Reading a minibinder interface through its substitutions

The binder covers a patch of the DUF2325 domain-containing protein from Aceticella autotrophica where a beta strand runs between two helices. One helix presents lysines, the other carries glutamates and leads to the end of the chain, and hydrophobic side chains lie between them.

Target sequence: MSAMIIGGDKLGNIYKNLEKNGYKIVKHITGRKKREIEGGIPCDVDTVFVFIDYVKHEIVNIIKKEGKKRNLKMVFVKRSWSHIAEEVENINV

Starting binder, a helical minibinder of 92 residues: SLEEIKEKLKEIIKNGGDAEEFVEFMEKNGPKGRRAAKLAFKEIMGNKSKQMSNLFHSAVFALGVSHEDLVKDALKDMRKILKKLREELKKQ

Folding the sequences together gives this model.
């Protein structure tokens, strides 16, 4: 599984834990500047994690539209491993 | 229990409950509710449509956050998906 992460400056152990659960992190952006999304979602990404509390609403809407168009899994979560782990399990159902 | 929640969600679909009723019950049960909803979807649809599965999965996640535009859009998607789920259940 290949993922893009949107939100946060530093992910710390979140990177390690996602990789441990089979996600290759292809790209990470902060989601605070529209310029960051001008390149779009990489073509090899099948999952997008969006840390909703850290991302501008405009950018969330743009990424949501692209994700729908490309039939990507969009994971909207709070930036904490406990919430992410819960949702990671739900993805694999 | 996860099985009980799943069967209730299927009942809501079968009885023609609206998206709001389905979502309210799902969210009331937290993470188990979301897992149960995905299990119910898989039991009804199997592997018939990956596009529909991804849309349902993304809608379930979007409904769990405090973001008005995402929630509105996800409810719209959920209405479409639940209609198809109900149609599929009638065949079974």
């Amino acid at each position: 599984m290949s993922a893009m992460i949107i939100g946060g400056d530093k992910l710390g152990n979140i990177y390690k834990n996602l990789e441990k659960n089979g996600y290759k992190i292809v790209k990470h952006i902060t989601g605070r500047k529209k310029r960051e999304i001008e390149g779009g979602i990489p073509c090899d990404v099948d999952t997008v994690f969006v840390f909703i509390d850290y991302v501008k609403h405009e950018i969330v809407n743009i990424i949501k539209k692209e994700g729908k168009k490309r039939n990507l899994k969009m994971v909207f979560v709070k930036r904490s491993w406990s919430h992410i782990a819960e949702e990671v399990e739900n993805i694999n159902v | 229990s996860l099985e009980e929640i799943k069967e209730k969600l299927k009942e809501i679909i079968k009885n023609g409950g609206d998206a709001e009723e389905f979502v309210e019950f799902m969210e009331k049960n937290g993470p188990k509710g979301r897992r149960a909803a995905k299990l119910a979807f898989k039991e009804i649809m199997g592997n018939k449509s990956k596009q529909m599965s991804n849309l349902f999965h993304s809608a379930v996640f979007a409904l769990g956050v405090s973001h008005e535009d995402l929630v509105k859009d996800a409810l719209k998607d959920m209405r479409k998906i639940l209609k198809k789920l109900r149609e599929e259940l009638k065949k079974q």

All structures and changes in binding described here come from computer prediction, not from lab measurement. At each step, a script makes one or more substitutions in the parent, meaning the best design so far, and the variant is compared with that parent.

Step 1. K50I replaces a lysine in the binder's helix 4 that only grazes the target's N71. The predicted effect on binding is a large reduction. The variant has no reliable placement on the target, and such a faint contact does not explain why. The parent stays.

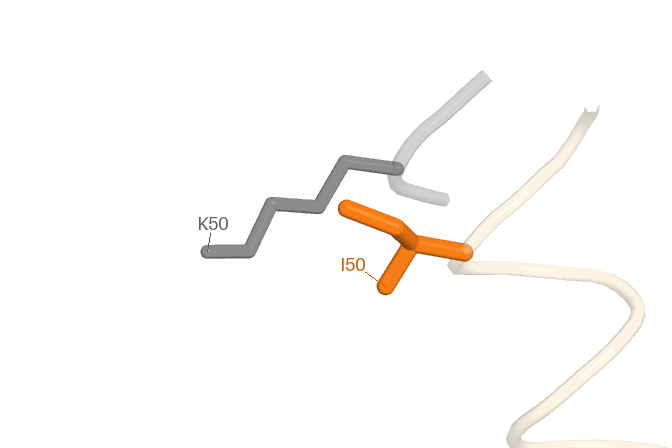
K50I, with no target residue near enough to draw; in the close-ups, old side chains are gray, new ones orange and target residues blue. Only one of the repeated predictions is pictured each time, with dashes for its possible hydrogen bonds; the text goes by what most predictions agree on, which may be fewer bonds.

Step 2. S58A removes the hydroxyl from a helix 4 serine that touches the target's M74 and hydrogen bonds to its backbone. The variant is predicted to bind much worse, and is dropped. Its position on the target is uncertain. Since alanine differs only by that hydroxyl, the bond to the strand probably helps locate the binder.

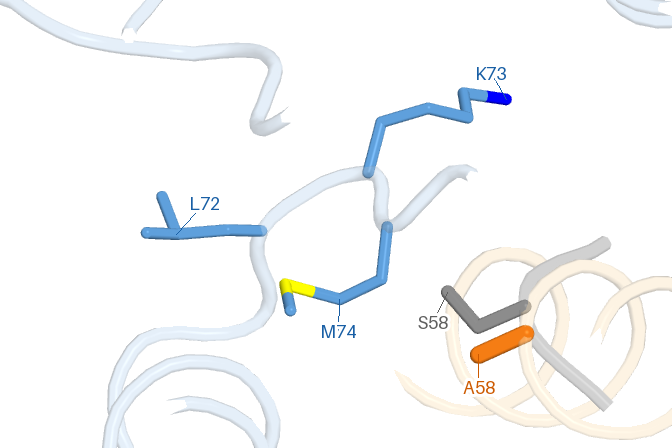
S58A beside the target's L72, K73 and M74.

Step 3. R34Y+K38R+A62M changes three binder contacts. In helix 3, R34 forms salt bridges with the target's E86 and E87, and K38 touches N90 and bonds to its backbone; in helix 4, A62 rests against F76. Predicted recognition is poorer than in the parent, which stays. No dependable complex emerges. Lost charge pairing or crowding by methionine could contribute, but the effects cannot be separated.

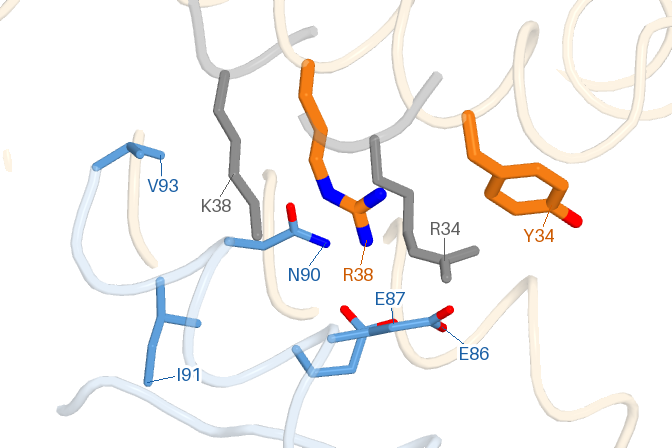
K38R and R34Y with the target's E86, E87, N90, I91 and V93.

Step 4. P31N+N54E+L70P spans three binder helices. P31 touches the target's E86, N54 bonds to the backbone of N71 and touches K73, and L70 lies against V60, K64 and F76. Owing to these substitutions, the modelled complex weakens sharply, and they are discarded. The binder finds no clear placement. Proline within helix 5 is a natural suspect because it interrupts backbone hydrogen bonding, though it is not tested alone.

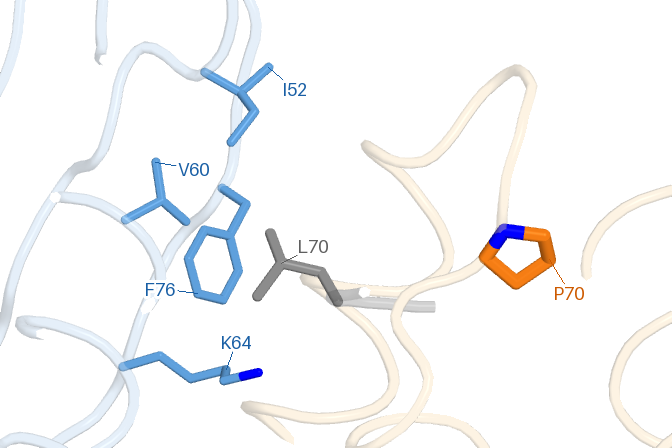
L70P, laid onto the parent's pose, with the target's I52, V60, K64 and F76.

Step 5. Q51W puts tryptophan in place of a helix 4 glutamine that leans on the target's N71. What this does to predicted binding is reduce it greatly, so the parent stays. The new contacts cannot be read with confidence. A large, rigid ring may fit this polar loop less easily than a flexible amide does.

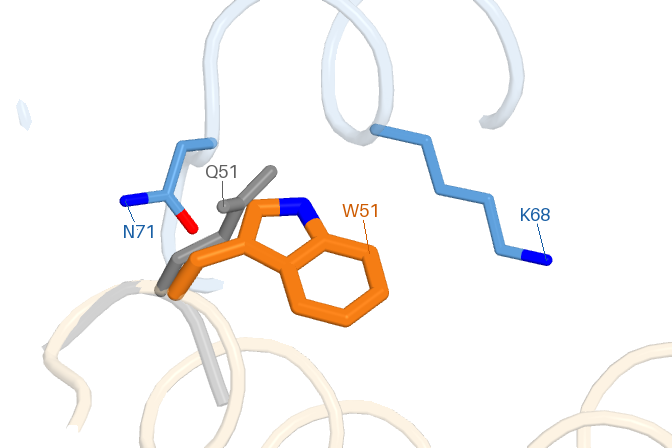
Q51W, laid onto the parent's pose, near the target's K68 and N71.

Step 6. D73N neutralizes a helix 5 aspartate that forms salt bridges with the target's K64 and K68. The variant is expected to bind far worse and is set aside. It has no convincing docked position. Asparagine is nearly the same size and shape as aspartate, which points to the negative charge as the feature these lysines need.

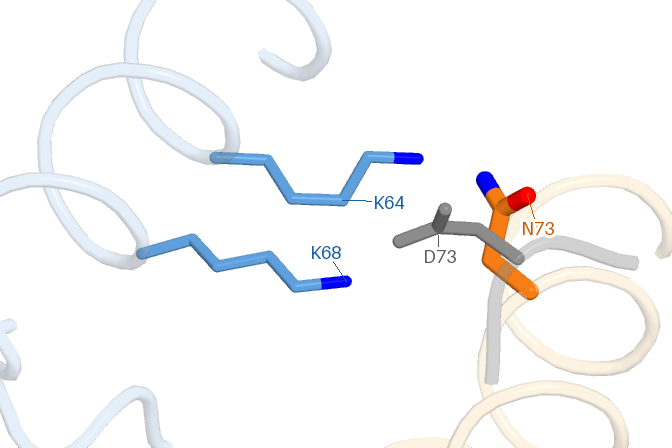
D73N with the target's K64 and K68.

Step 7. L70F enlarges the binder leucine that sits against the target's V60, K64 and F76. Computed recognition is poorer than in the parent, and leucine stays. The model cannot place the variant reliably. Both residues are hydrophobic, so the likely issue is shape: a flat ring may not fit where a branched side chain does.

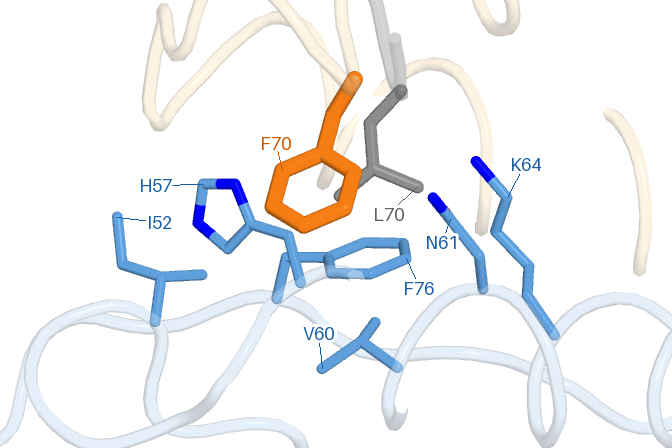
L70F among the target's I52, H57, V60, N61, K64 and F76.

Step 8. R35H+S58W+D77E alters the binder's R35, which touches the target's V93, its S58, which bonds to the M74 backbone, and its D77, which pairs with K68. The predicted complex weakens greatly, and the parent stays. No trustworthy arrangement is found. Tryptophan removes the same hydroxyl as in step 2 and adds bulk, which could be enough, but the other substitutions may share responsibility.

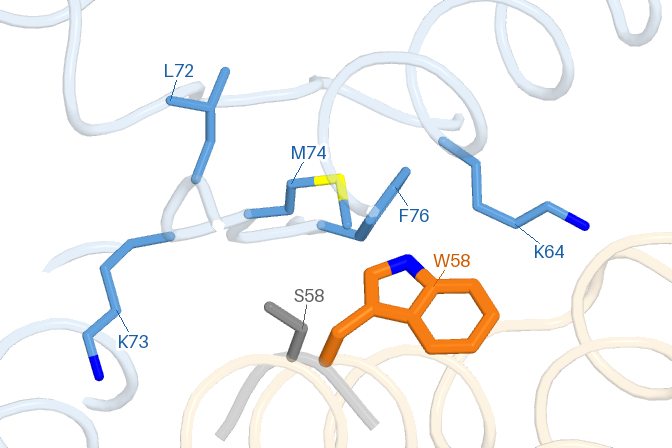
S58W with the target's K64, L72, K73, M74 and F76.

Step 9. F61E puts an acid in place of the helix 4 phenylalanine that contacts the target's V75, E87 and I91. The computed effect is a steep fall in binding, and the variant is dropped. Its placement is unresolved. Glutamate probably costs twice here, removing a hydrophobic surface and bringing negative charge toward E87.

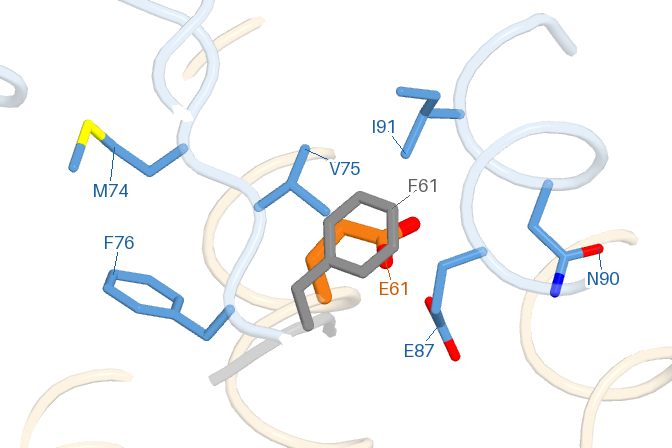
F61E with the target's M74, V75, F76, E87, N90 and I91.

Step 10. K38I swaps out the binder lysine that touches the target's N90 and bonds to its backbone. The variant is predicted to bind about as well, so the parent is retained. I38 loses that bond but touches both N90 and V93, while the binder's K42 also reaches V93. The binder's R35 leaves V93 for N90 and the backbone of E89. These gains and losses may roughly cancel.

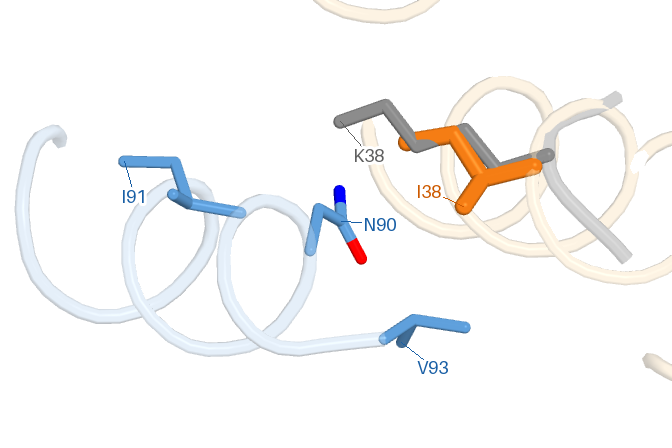
K38I beside the target's N90, I91 and V93.

Step 11. H57V+F61R+V65N changes the binder's H57, which touches the target's K73, its F61, which meets V75, E87 and I91, and its loop residue V65, which contacts I52 and F76. Predicted recognition is far poorer, and none is kept. The complex is too uncertain to inspect. As in step 9, a charge replaces the ring at 61, a plausible cause that this combination cannot isolate.

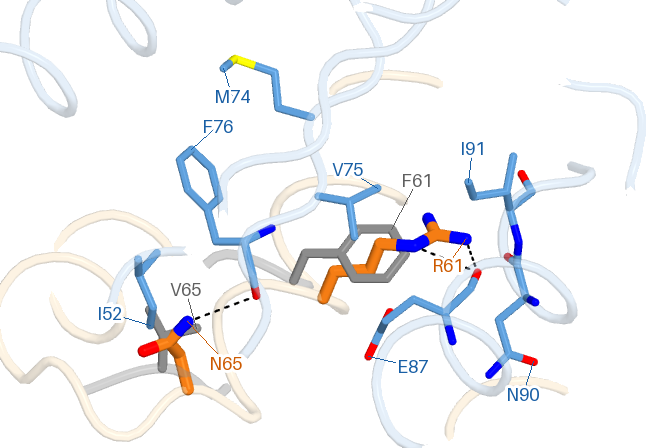
F61R and V65N with the target's I52, M74, V75, F76, E87, N90 and I91.

Step 12. L39F enlarges a helix 3 leucine that touches the target's V93. The modelled complex holds about as before, and the parent stays. F39 also touches V93, and the binder's L70 picks up a contact with I52. The end of the target chain seems to leave room for a ring without rewarding it.

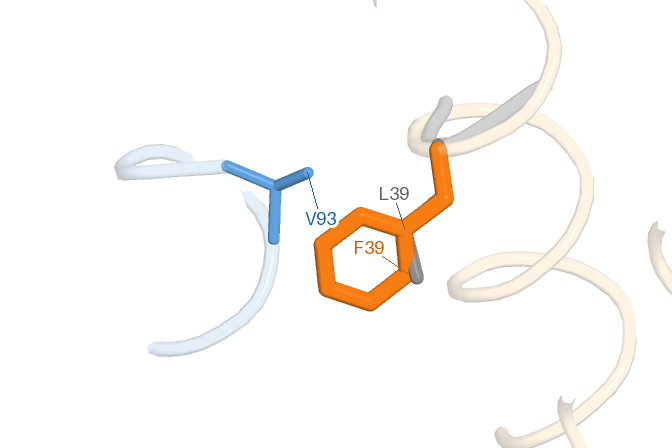
L39F next to the target's V93.

Step 13. P31G removes the helix 3 proline that rests on the target's E86. What this does to predicted binding is essentially nothing, and it is not adopted. Glycine only brushes E86 and N90, suggesting that the proline ring contributes little at this edge.

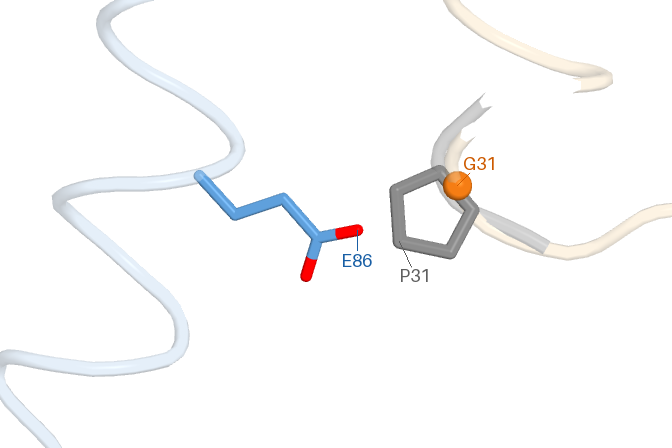
P31G near the target's E86.

Step 14. K38L returns to the binder lysine that bonds to the backbone of the target's N90. The variant is predicted to bind better and becomes the parent. L38 touches N90 and V93, and the binder's R35 shifts from V93 to N90 and the E89 backbone, much as with isoleucine. This time, the backbone of the binder's P31 also bonds to N90. Since isoleucine brought no gain, hydrophobicity alone is not the explanation; leucine's shape and greater preference for helices may seat helix 3 better.

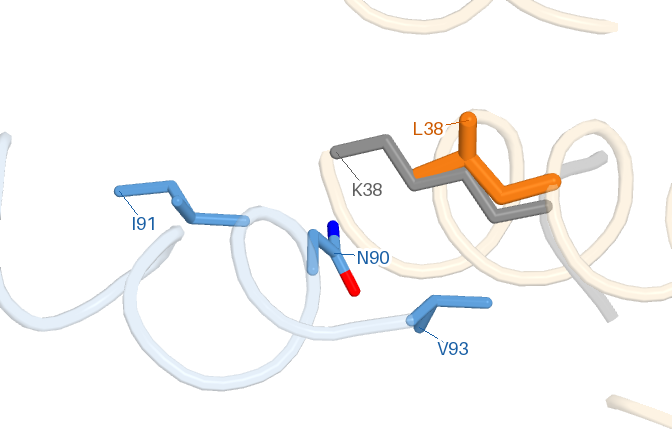
K38L beside the target's N90, I91 and V93.

Step 15. V65T exchanges a methyl group for a hydroxyl on the binder loop residue that touches the target's I52 and F76. Computed recognition improves over the parent, and T65 is carried forward. Threonine keeps the I52 contact, loses F76 and shows no new hydrogen bond to the target, so the contacts do not explain the gain.

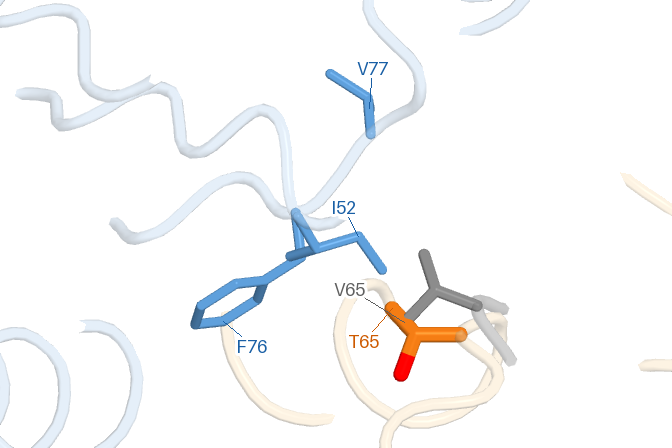
V65T with the target's I52, F76 and V77.

Step 16. F61E is now made in the parent carrying L38 and T65, where the ring contacts the target's V75, E87, N90 and I91. The predicted complex weakens severely, and phenylalanine stays. E61 contacts only E87, placing like charges close together. Among other shifts, the binder's P31 and R35 lose their contacts with N90. This supports the idea that repulsion and lost hydrophobic contact both matter.

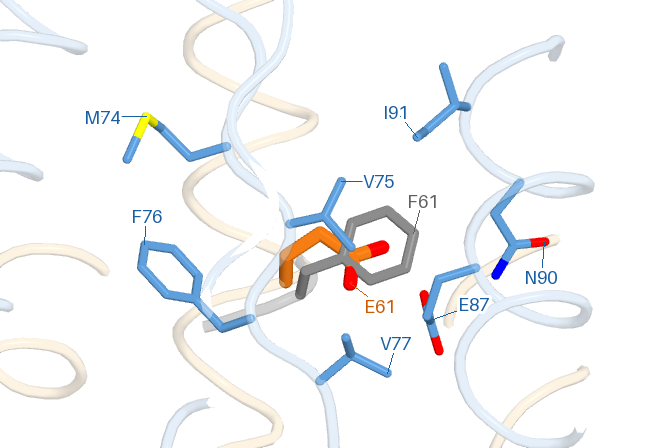
F61E with the target's M74, V75, F76, V77, E87, N90 and I91.

Step 17. L63M changes a helix 4 leucine that has no consistent contact with the target. The expected effect on binding is negligible, and the parent is unchanged. Methionine makes no lasting contact either, as might be anticipated for a conservative exchange away from the interface.

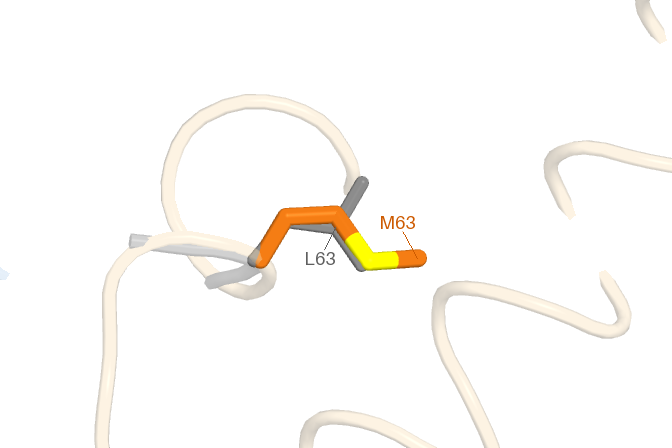
L63M, with no target residue close enough to be drawn.

Step 18. R35Q+S53K+L63M changes the binder's R35, which in this parent pairs with the target's E89 and touches N90, along with S53 and L63, neither of which steadily contacts the target. The variant is predicted to bind better, and all three are carried forward. Q35 gives up the salt bridge but still touches N90, while K53 reaches V93 and bonds to its backbone. The binder's H57 also meets V93, and F61 loses V75. M63 remains out of contact and was neutral alone. A closer hold on the target's last residue is a plausible reason, but Q35 and K53 are not tested separately.

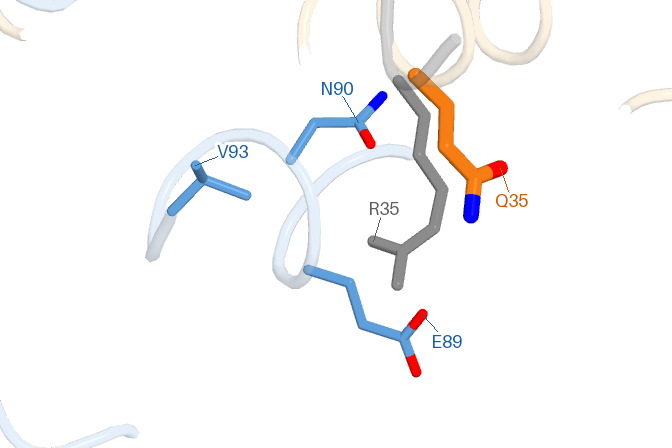
R35Q with the target's E89, N90 and V93.

Step 19. D69E lengthens a helix 5 aspartate that only skims the target's N61. Predicted recognition is about equal to the parent's, so the aspartate stays. E69 does reach N61 with a hydrogen bond. At an exposed rim, such a bond may simply replace one to water.

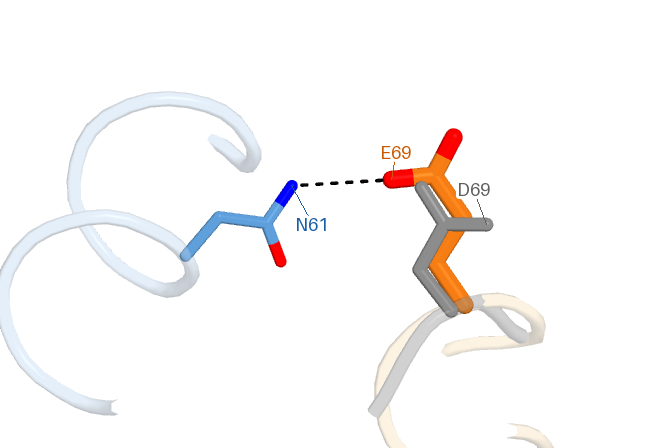
D69E next to the target's N61.

The best design overall is the one from step 18, carrying R35Q+K38L+S53K+L63M+V65T. It is predicted to bind far better than the starting design, with a confidently modelled interface.

Final sequence: SLEEIKEKLKEIIKNGGDAEEFVEFMEKNGPKGRQAALLAFKEIMGNKSKQMKNLFHSAVFAMGTSHEDLVKDALKDMRKILKKLREELKKQ

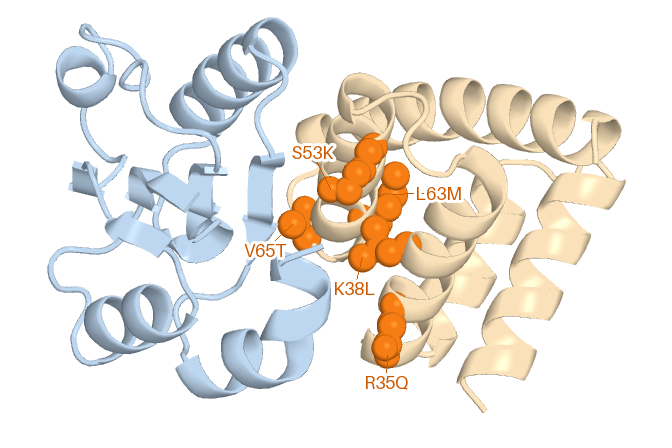
The final complex, with the target pale blue, the binder pale orange and side chains that differ from the start as orange spheres.

So what does this target want? At the center, the predictions favor a small hydrogen bonding side chain, serine, at binder position 58 facing the backbone of the target's M74, and phenylalanine at 61 against N90 and I91. On the lysine side, they favor aspartate at 73 to pair with K64 and K68, and leucine at 70 against K64 and F76. The binder's D77 adds a salt bridge to K68 and its R34 one to E87, though neither is tested alone.

The predicted gains come around this center: leucine at 38 against the target's N90 and V93, threonine at 65 beside I52, and the combination that includes glutamine at 35 and lysine at 53, near the end of the target chain. Binder positions 31, 39, 63 and 69 tolerate the single substitutions tried without benefiting.

The predictions argue against removing the hydroxyl at 58, putting an acid at 61, neutralizing 73, or placing an aromatic ring at 51 or 70. They also disfavor isoleucine at 50, a reminder that a residue with almost no target contact is not necessarily free to change.